The target is the ribosomal silencing factor RsfS from a Bacillota bacterium.

Target sequence: MHRFRRRWIRPASISSSSWEGIIAASERGESTLTPTEIATHAARIALDKRASDVQILDLQGLTIMTDYFVIASGDNVQLVRAVCNGISEYLEERGVYYRRLEGWDEARWVLMDYGDVIVHVFQDDARKYYDLERLWGDAPRLRPVGEGETLRLVGVDE

Starting minibinder sequence: SEKERKEREAREALLGMLAELRKLLDRLEAAVNEPEETQDKRDEIRTLTIMIITPTHGARRLIREFPVLKPYEGELERLVARAIRLVKKYQ

The two are predicted to dock like this:
Amino acid sequence: MHRFRRRWIRPASISSSSWEGIIAASERGESTLTPTEIATHAARIALDKRASDVQILDLQGLTIMTDYFVIASGDNVQLVRAVCNGISEYLEERGVYYRRLEGWDEARWVLMDYGDVIVHVFQDDARKYYDLERLWGDAPRLRPVGEGETLRLVGVDE
Amino acid sequence: SEKERKEREAREALLGMLAELRKLLDRLEAAVNEPEETQDKRDEIRTLTIMIITPTHGARRLIREFPVLKPYEGELERLVARAIRLVKKYQ
Repeated sequence: MHRFRRRWIRPASISSSSWEGIIAASERGESTLTPTEIATHAARIALDKRASDVQILDLQGLTIMTDYFVIASGDNVQLVRAVCNGISEYLEERGVYYRRLEGWDEARWVLMDYGDVIVHVFQDDARKYYDLERLWGDAPRLRPVGEGETLRLVGVDE
Repeated sequence: SEKERKEREAREALLGMLAELRKLLDRLEAAVNEPEETQDKRDEIRTLTIMIITPTHGARRLIREFPVLKPYEGELERLVARAIRLVKKYQ
């Protein structure tokens, strides 16, 4: 069984005493990130891990499925998984956990669903053929700029 | 033979997308038919819908760009019709 397929790392609710300690530790003084912050950090981490073609699509106003797509590419399985792990580890340290993980075993298209942000990490050939940017061509495209405390999202001209 | 290589690569990609679509649709049907309405069910259906829409777009683009792939259009559109029925049934 793939370890990311089990829902034990999914904090849906505080419904048993075994979960109270884990949830409390996760929320111990750490701030909840906004969807914009989640998308921005995910994109920044993908760039830091040497992913290519990193983009953020702003889907607000276009669909109710989510607020942002974060899209990145890597040229091999190891890079795709390293990008995904970098994102999840960073966000988990800040109390943010994906709700669903798909595609990990083949790692041609890995999807991490954070609710209001969905992270897509493709191998290069899958990125080319799925062409999410064209599918959502009306979505504003954003990119992260800056580092640390100055990190923010800006629009991509042209 | 550059044309032939590009056509082989596009065919392999399309076949992979169709295989993935078939698997995702089976999962979506199971999720839609789950009798308990939970946030987990809603999240799963949303994720699967996103995963189905994406390769559908890619597959249609490949068929449009590579006429040799037109024989696959019937199967693709049957899979799309199934997806639409499942999503409408849930909504």

All structures and changes in binding described here come from computation, not from measurement.

The first variant changes the binder's Gly58 to Pro, and no effect on affinity is expected. Gly58, in helix 2, only grazes target Tyr129 and Tyr130, whereas proline packs against both. That gain may be offset by the loss of hydrogen bonds from binder Arg46 and Arg61 to the target backbone. The starting design remains the incumbent, the best so far.

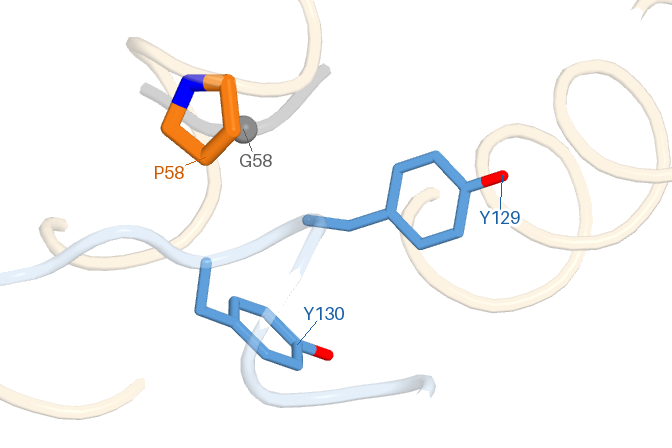
Gly58 to Pro beside target Tyr129 and Tyr130, with the old side chain gray, the new one orange and target residues blue. These views use one predicted model apiece and draw its polar contacts as dashes; the text follows the consensus of the predictions, so the two can differ.

Changing Arg27 to Leu, in binder helix 1, is predicted to weaken binding. Although the arginine lies near the like charge of target Arg100, it forms a salt bridge with target Glu102. Leucine makes no lasting contact, and binder Glu44 also loses its salt bridge to Arg100. The lost charge pairs probably account for the decline.

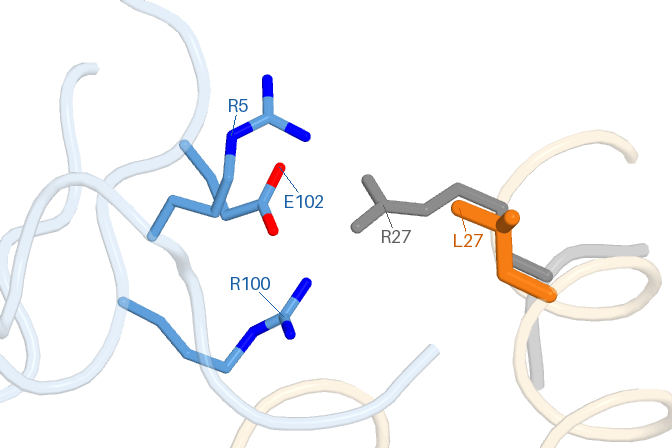
Arg27 to Leu, with target Arg100 and Glu102.

The joint effect of Glu44 to Tyr, Ile53 to Arg and Thr54 to Asp on predicted binding is strongly negative. In the incumbent, these helix 2 residues respectively pair with target Arg100, brush target Met65 and Leu135, and rest against target Trp109, Tyr130 and Leu132. The variant cannot be placed reliably on the target. Burying charge among nonpolar side chains is a plausible cause, but no single substitution can be blamed.

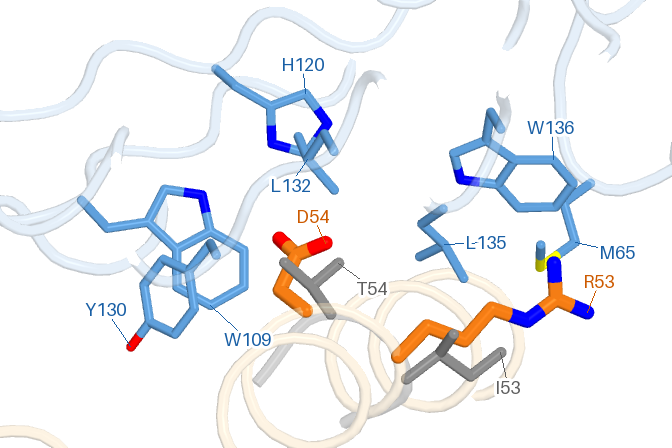
Thr54 to Asp and Ile53 to Arg, overlaid on the incumbent's pose, with target Met65, Trp109, Tyr130, Leu132 and Leu135.

It seems that Arg27 to Gln, placed in the incumbent, is unfavorable to modelled binding. Glutamine is polar but uncharged, and it holds no contact in place of the salt bridge to target Glu102. Polarity alone is apparently not enough in this design.

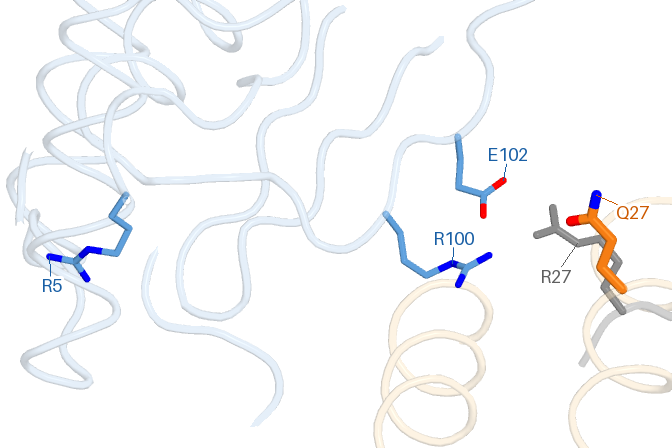
Arg27 to Gln, with target Arg100 and Glu102.

Incorporating Arg46 to Lys, Ile50 to Ala and Arg64 to Glu, all in helix 2, is expected to reduce affinity sharply. Binder Arg46 normally pairs with target Asp113 and hydrogen-bonds to the backbone of target Met65 and Gly115. Binder Ile50 sits against target Met65, Phe69 and Ile118, while binder Arg64 has no regular partner. The variant's pose is uncertain, though lysine's fewer hydrogen-bond donors and alanine's smaller size could both contribute.

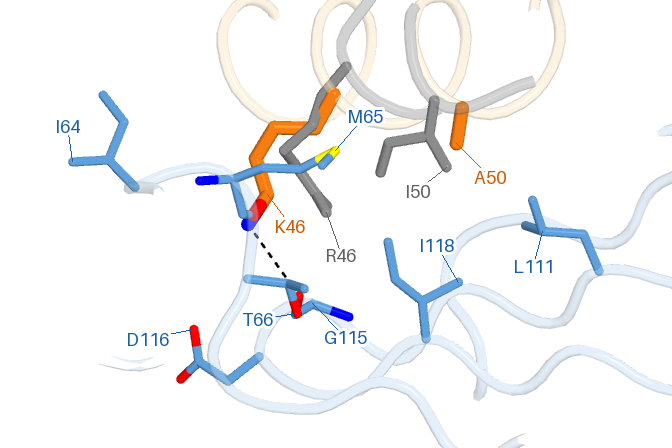
Arg46 to Lys and Ile50 to Ala, with target Met65, Gly115 and Ile118.

For Glu44 to Asp, Arg46 to Tyr and Met51 to Phe together, the predicted effect on affinity is highly detrimental. No dependable pose emerges. Tyrosine cannot reproduce the salt bridge to target Asp113, and a rigid ring may fit poorly where the binder's flexible Met51 lies against target Glu102, Trp109 and Leu111. The individual contributions remain unresolved.

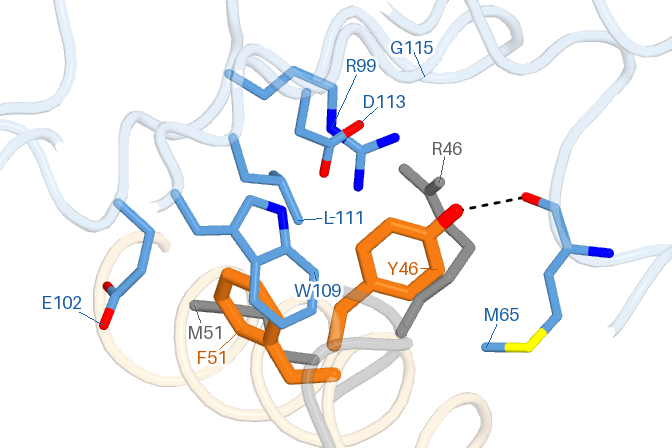
Arg46 to Tyr and Met51 to Phe, with target Glu102, Trp109, Leu111 and Asp113.

What Leu25 to Ala does to binding, in the prediction, is strengthen it. Neither side chain at this helix 1 position keeps in contact with the target, so the contacts do not explain the gain. This variant becomes the incumbent.

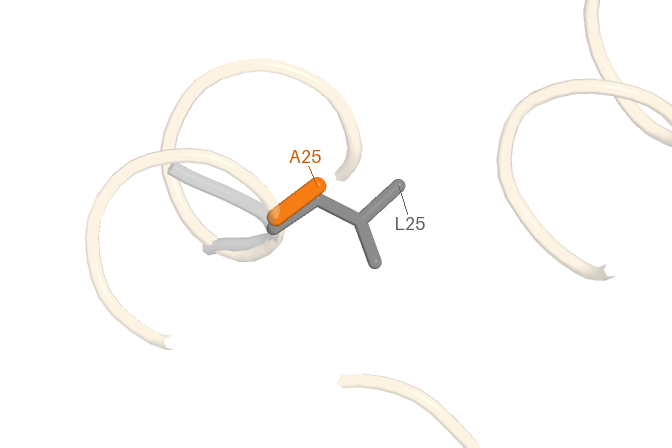
Leu25 to Ala, with no target residue near enough to draw.

The computed effect of Met17 to Asn on binding is negative. From binder helix 1, methionine packs against target Tyr129 and Tyr130. Asparagine keeps Tyr129 and adds a hydrogen bond to it, but lets go of Tyr130, and binder Arg46 loses its hydrogen bonds to the target backbone. Here the new bond apparently fails to cover the losses, and the incumbent stands.

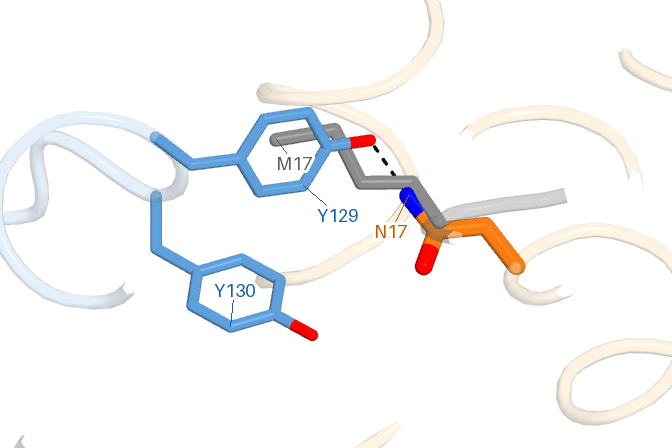
Met17 to Asn, with target Tyr129 and Tyr130.

Combining Glu9 to Arg, Glu20 to Leu and Met51 to His appears very unfavorable to predicted binding. In helix 1 of the incumbent, Glu9 skims target Tyr129 and Glu20 lies near the like-charged target Glu106. The variant has no trustworthy pose. A polar histidine might disturb the packing of binder Met51 against target Glu102 and Trp109, but the other substitutions could also be responsible.

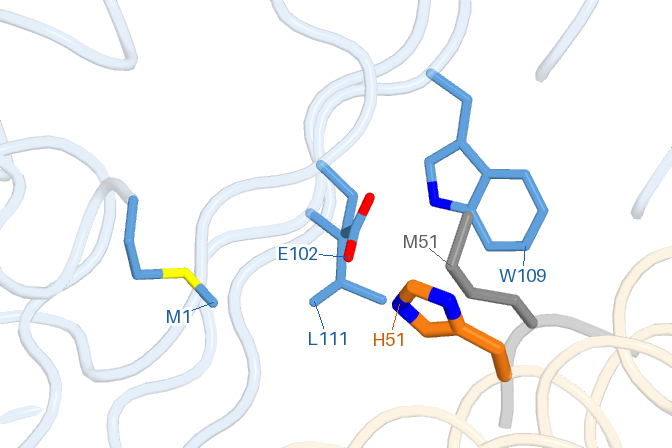
Met51 to His, with target Glu102, Trp109 and Leu111.

Introducing Gly58 to Glu is predicted to lower affinity greatly. Glutamate packs against target Tyr129, but binder His57 no longer packs against target Asp131, and binder Arg46 loses its bonds to the target backbone. Since proline was tolerated, the likely trouble is a long, charged side chain beside the tyrosines and near the acidic Asp131.

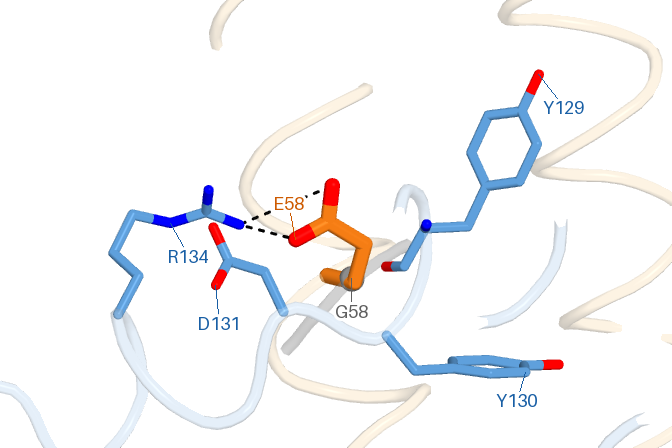
Gly58 to Glu, with target Tyr129, Tyr130, Asp131 and Arg134.

The expected effect of Arg46 to Ser on affinity is detrimental. Serine replaces a like-charge encounter with target Arg99 by a hydrogen bond to it. However, it gives up the salt bridge to target Asp113 and the contacts with target Met65 and Gly115, suggesting that arginine's reach and charge are worth the nearby repulsion.

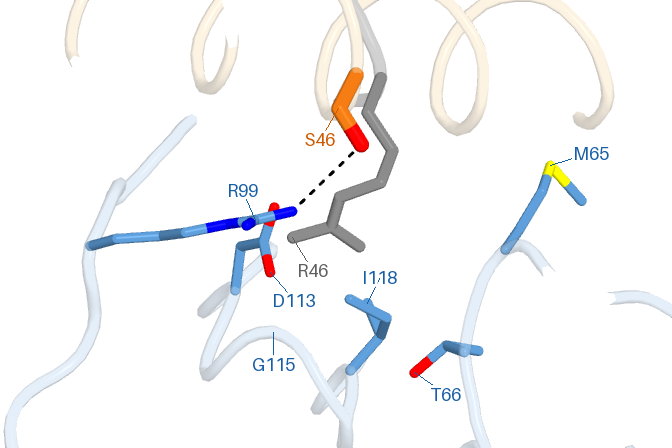
Arg46 to Ser, with target Met65, Arg99, Asp113 and Gly115.

Changing Pro55 to Val is predicted to strengthen binding substantially. Both residues pack against target Trp109 and Tyr130, while binder His57 trades packing against target Asp131 for a hydrogen bond to its backbone. Valine restores a backbone NH within helix 2 and offers a branched, nonpolar side chain, either of which could improve the fit. The new incumbent carries Ala25 and Val55.

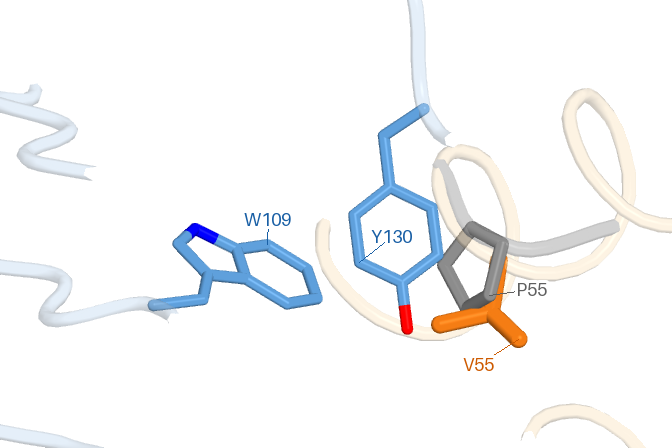
Pro55 to Val, with target Trp109 and Tyr130.

The combined effect of Met17 to Asn, Glu20 to His and Gly58 to Pro on modelled binding is positive. Binder Asn17 again hydrogen-bonds to target Tyr129 and releases Tyr130, but binder Pro58 now covers both rings, and binder His20 lightly touches target Trp109. Binder Thr49 gains contact with target Met65, although binder Arg46 loses its backbone bonds.

Earlier, Asn17 alone was unfavorable and Pro58 alone neutral. They may complement each other, but His20 and the changed background could matter too. All three substitutions join the incumbent.

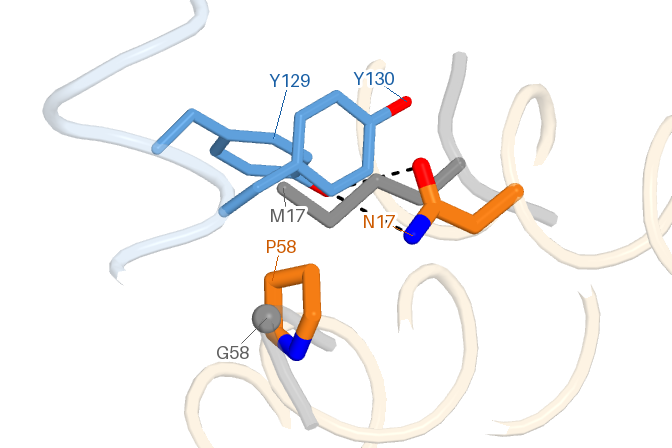
Met17 to Asn and Gly58 to Pro, with target Tyr129 and Tyr130.

Placed in this incumbent, Glu44 to Asp seems inconsequential for predicted binding. The glutamate now only packs against target Arg100, whereas aspartate forms a salt bridge with it. Either acid appears to serve, and Glu44 stays.

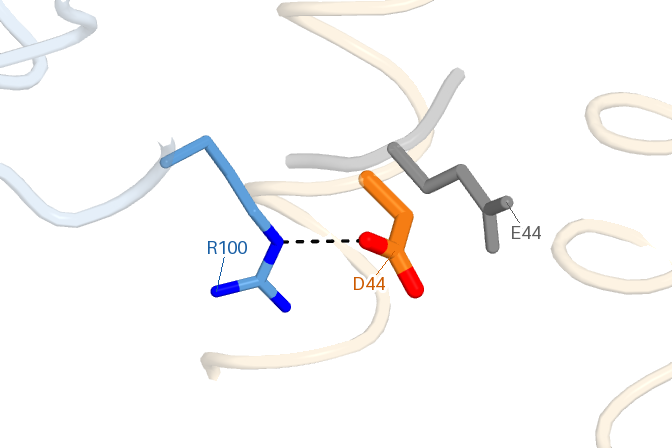
Glu44 to Asp, with target Arg100.

Incorporating Arg27 to Met is not expected to alter affinity appreciably. Both the salt bridge to target Glu102 and the like-charge approach to target Arg100 disappear, with nothing replacing them. Unlike leucine and glutamine, methionine is tested in an improved design, which may depend less on that bridge.

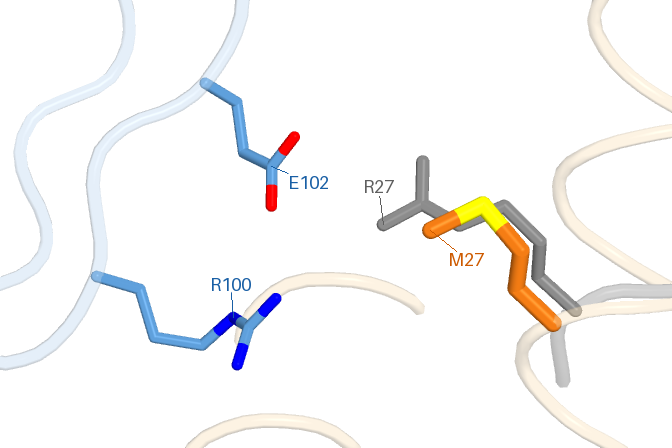
Arg27 to Met, with target Arg100 and Glu102.

For Arg27 to Tyr, essentially no effect on affinity is predicted. Tyrosine also finds no stable partner, while binder Thr47 regains packing against target Leu111. This again suggests that the bridge to target Glu102 is dispensable in this background, but the incumbent keeps Arg27.

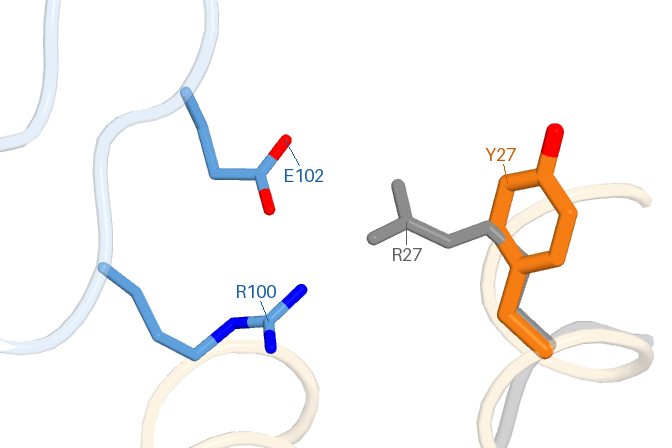
Arg27 to Tyr, with target Arg100 and Glu102.

What Thr47 to His, Met51 to Leu and Arg61 to Trp do to computed binding is leave it about as it is. In helix 2, His47 keeps threonine's hydrogen bond to target Asp113 and adds one to target Glu102, while Leu51 extends the packing to target Leu111. Trp61, however, forfeits arginine's bond to the backbone of target Tyr129. Gains and losses may cancel, and the incumbent is unchanged.

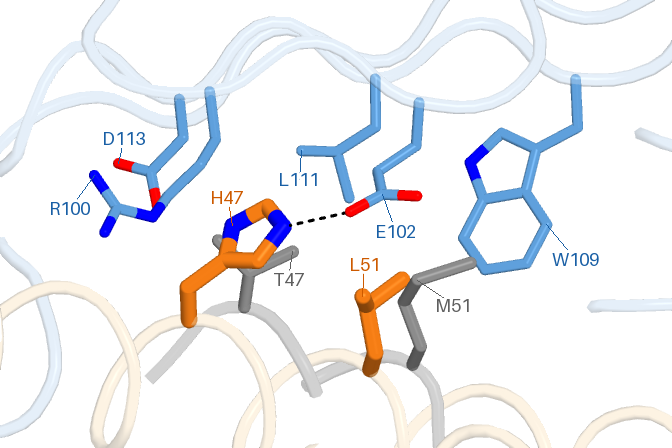
Thr47 to His and Met51 to Leu, with target Arg100, Glu102, Trp109, Leu111 and Asp113.

The best design overall carries Met17 to Asn, Glu20 to His, Leu25 to Ala, Pro55 to Val and Gly58 to Pro. It is predicted to bind far better than the start, with a confidently modelled interface.

Final sequence: SEKERKEREAREALLGNLAHLRKLADRLEAAVNEPEETQDKRDEIRTLTIMIITVTHPARRLIREFPVLKPYEGELERLVARAIRLVKKYQ

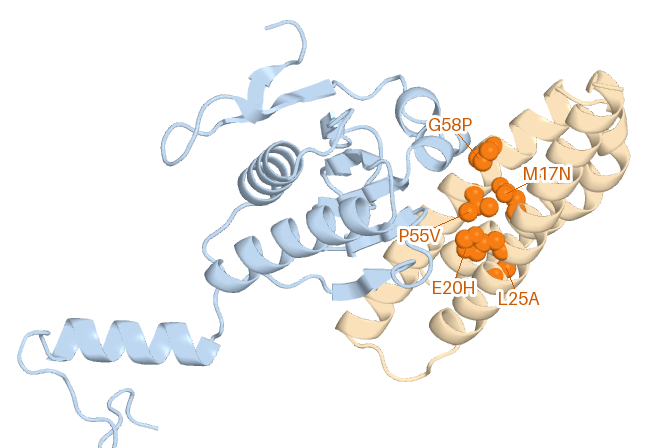
The final complex, with the target pale blue, the binder pale orange and the substituted side chains as orange spheres.

Against this target, the predictions favor a binder whose helix 2 lays uncharged side chains over the hydrophobic surface. Binder Ile50 covers target Met65, Phe69 and Ile118, while binder Met51, Thr54 and Val55 gather around target Trp109, with valine clearly preferred to proline. Target Tyr129 is surrounded by binder Ala13, Asn17, Pro58 and Leu62, though asparagine is favored only in combination.

Polar contacts complete the interface. The predictions favor arginine at binder position 46 and retain a hydrogen-bond donor at 47, both facing target Asp113, along with acids at 43 and 44 facing target Arg99 and Arg100. Binder position 27 appears more permissive once the rest improves. They argue against serine at 46 and glutamate at 58 and, less certainly because the substitutions came in groups, against shrinking Ile50 or putting charge at 53 and 54.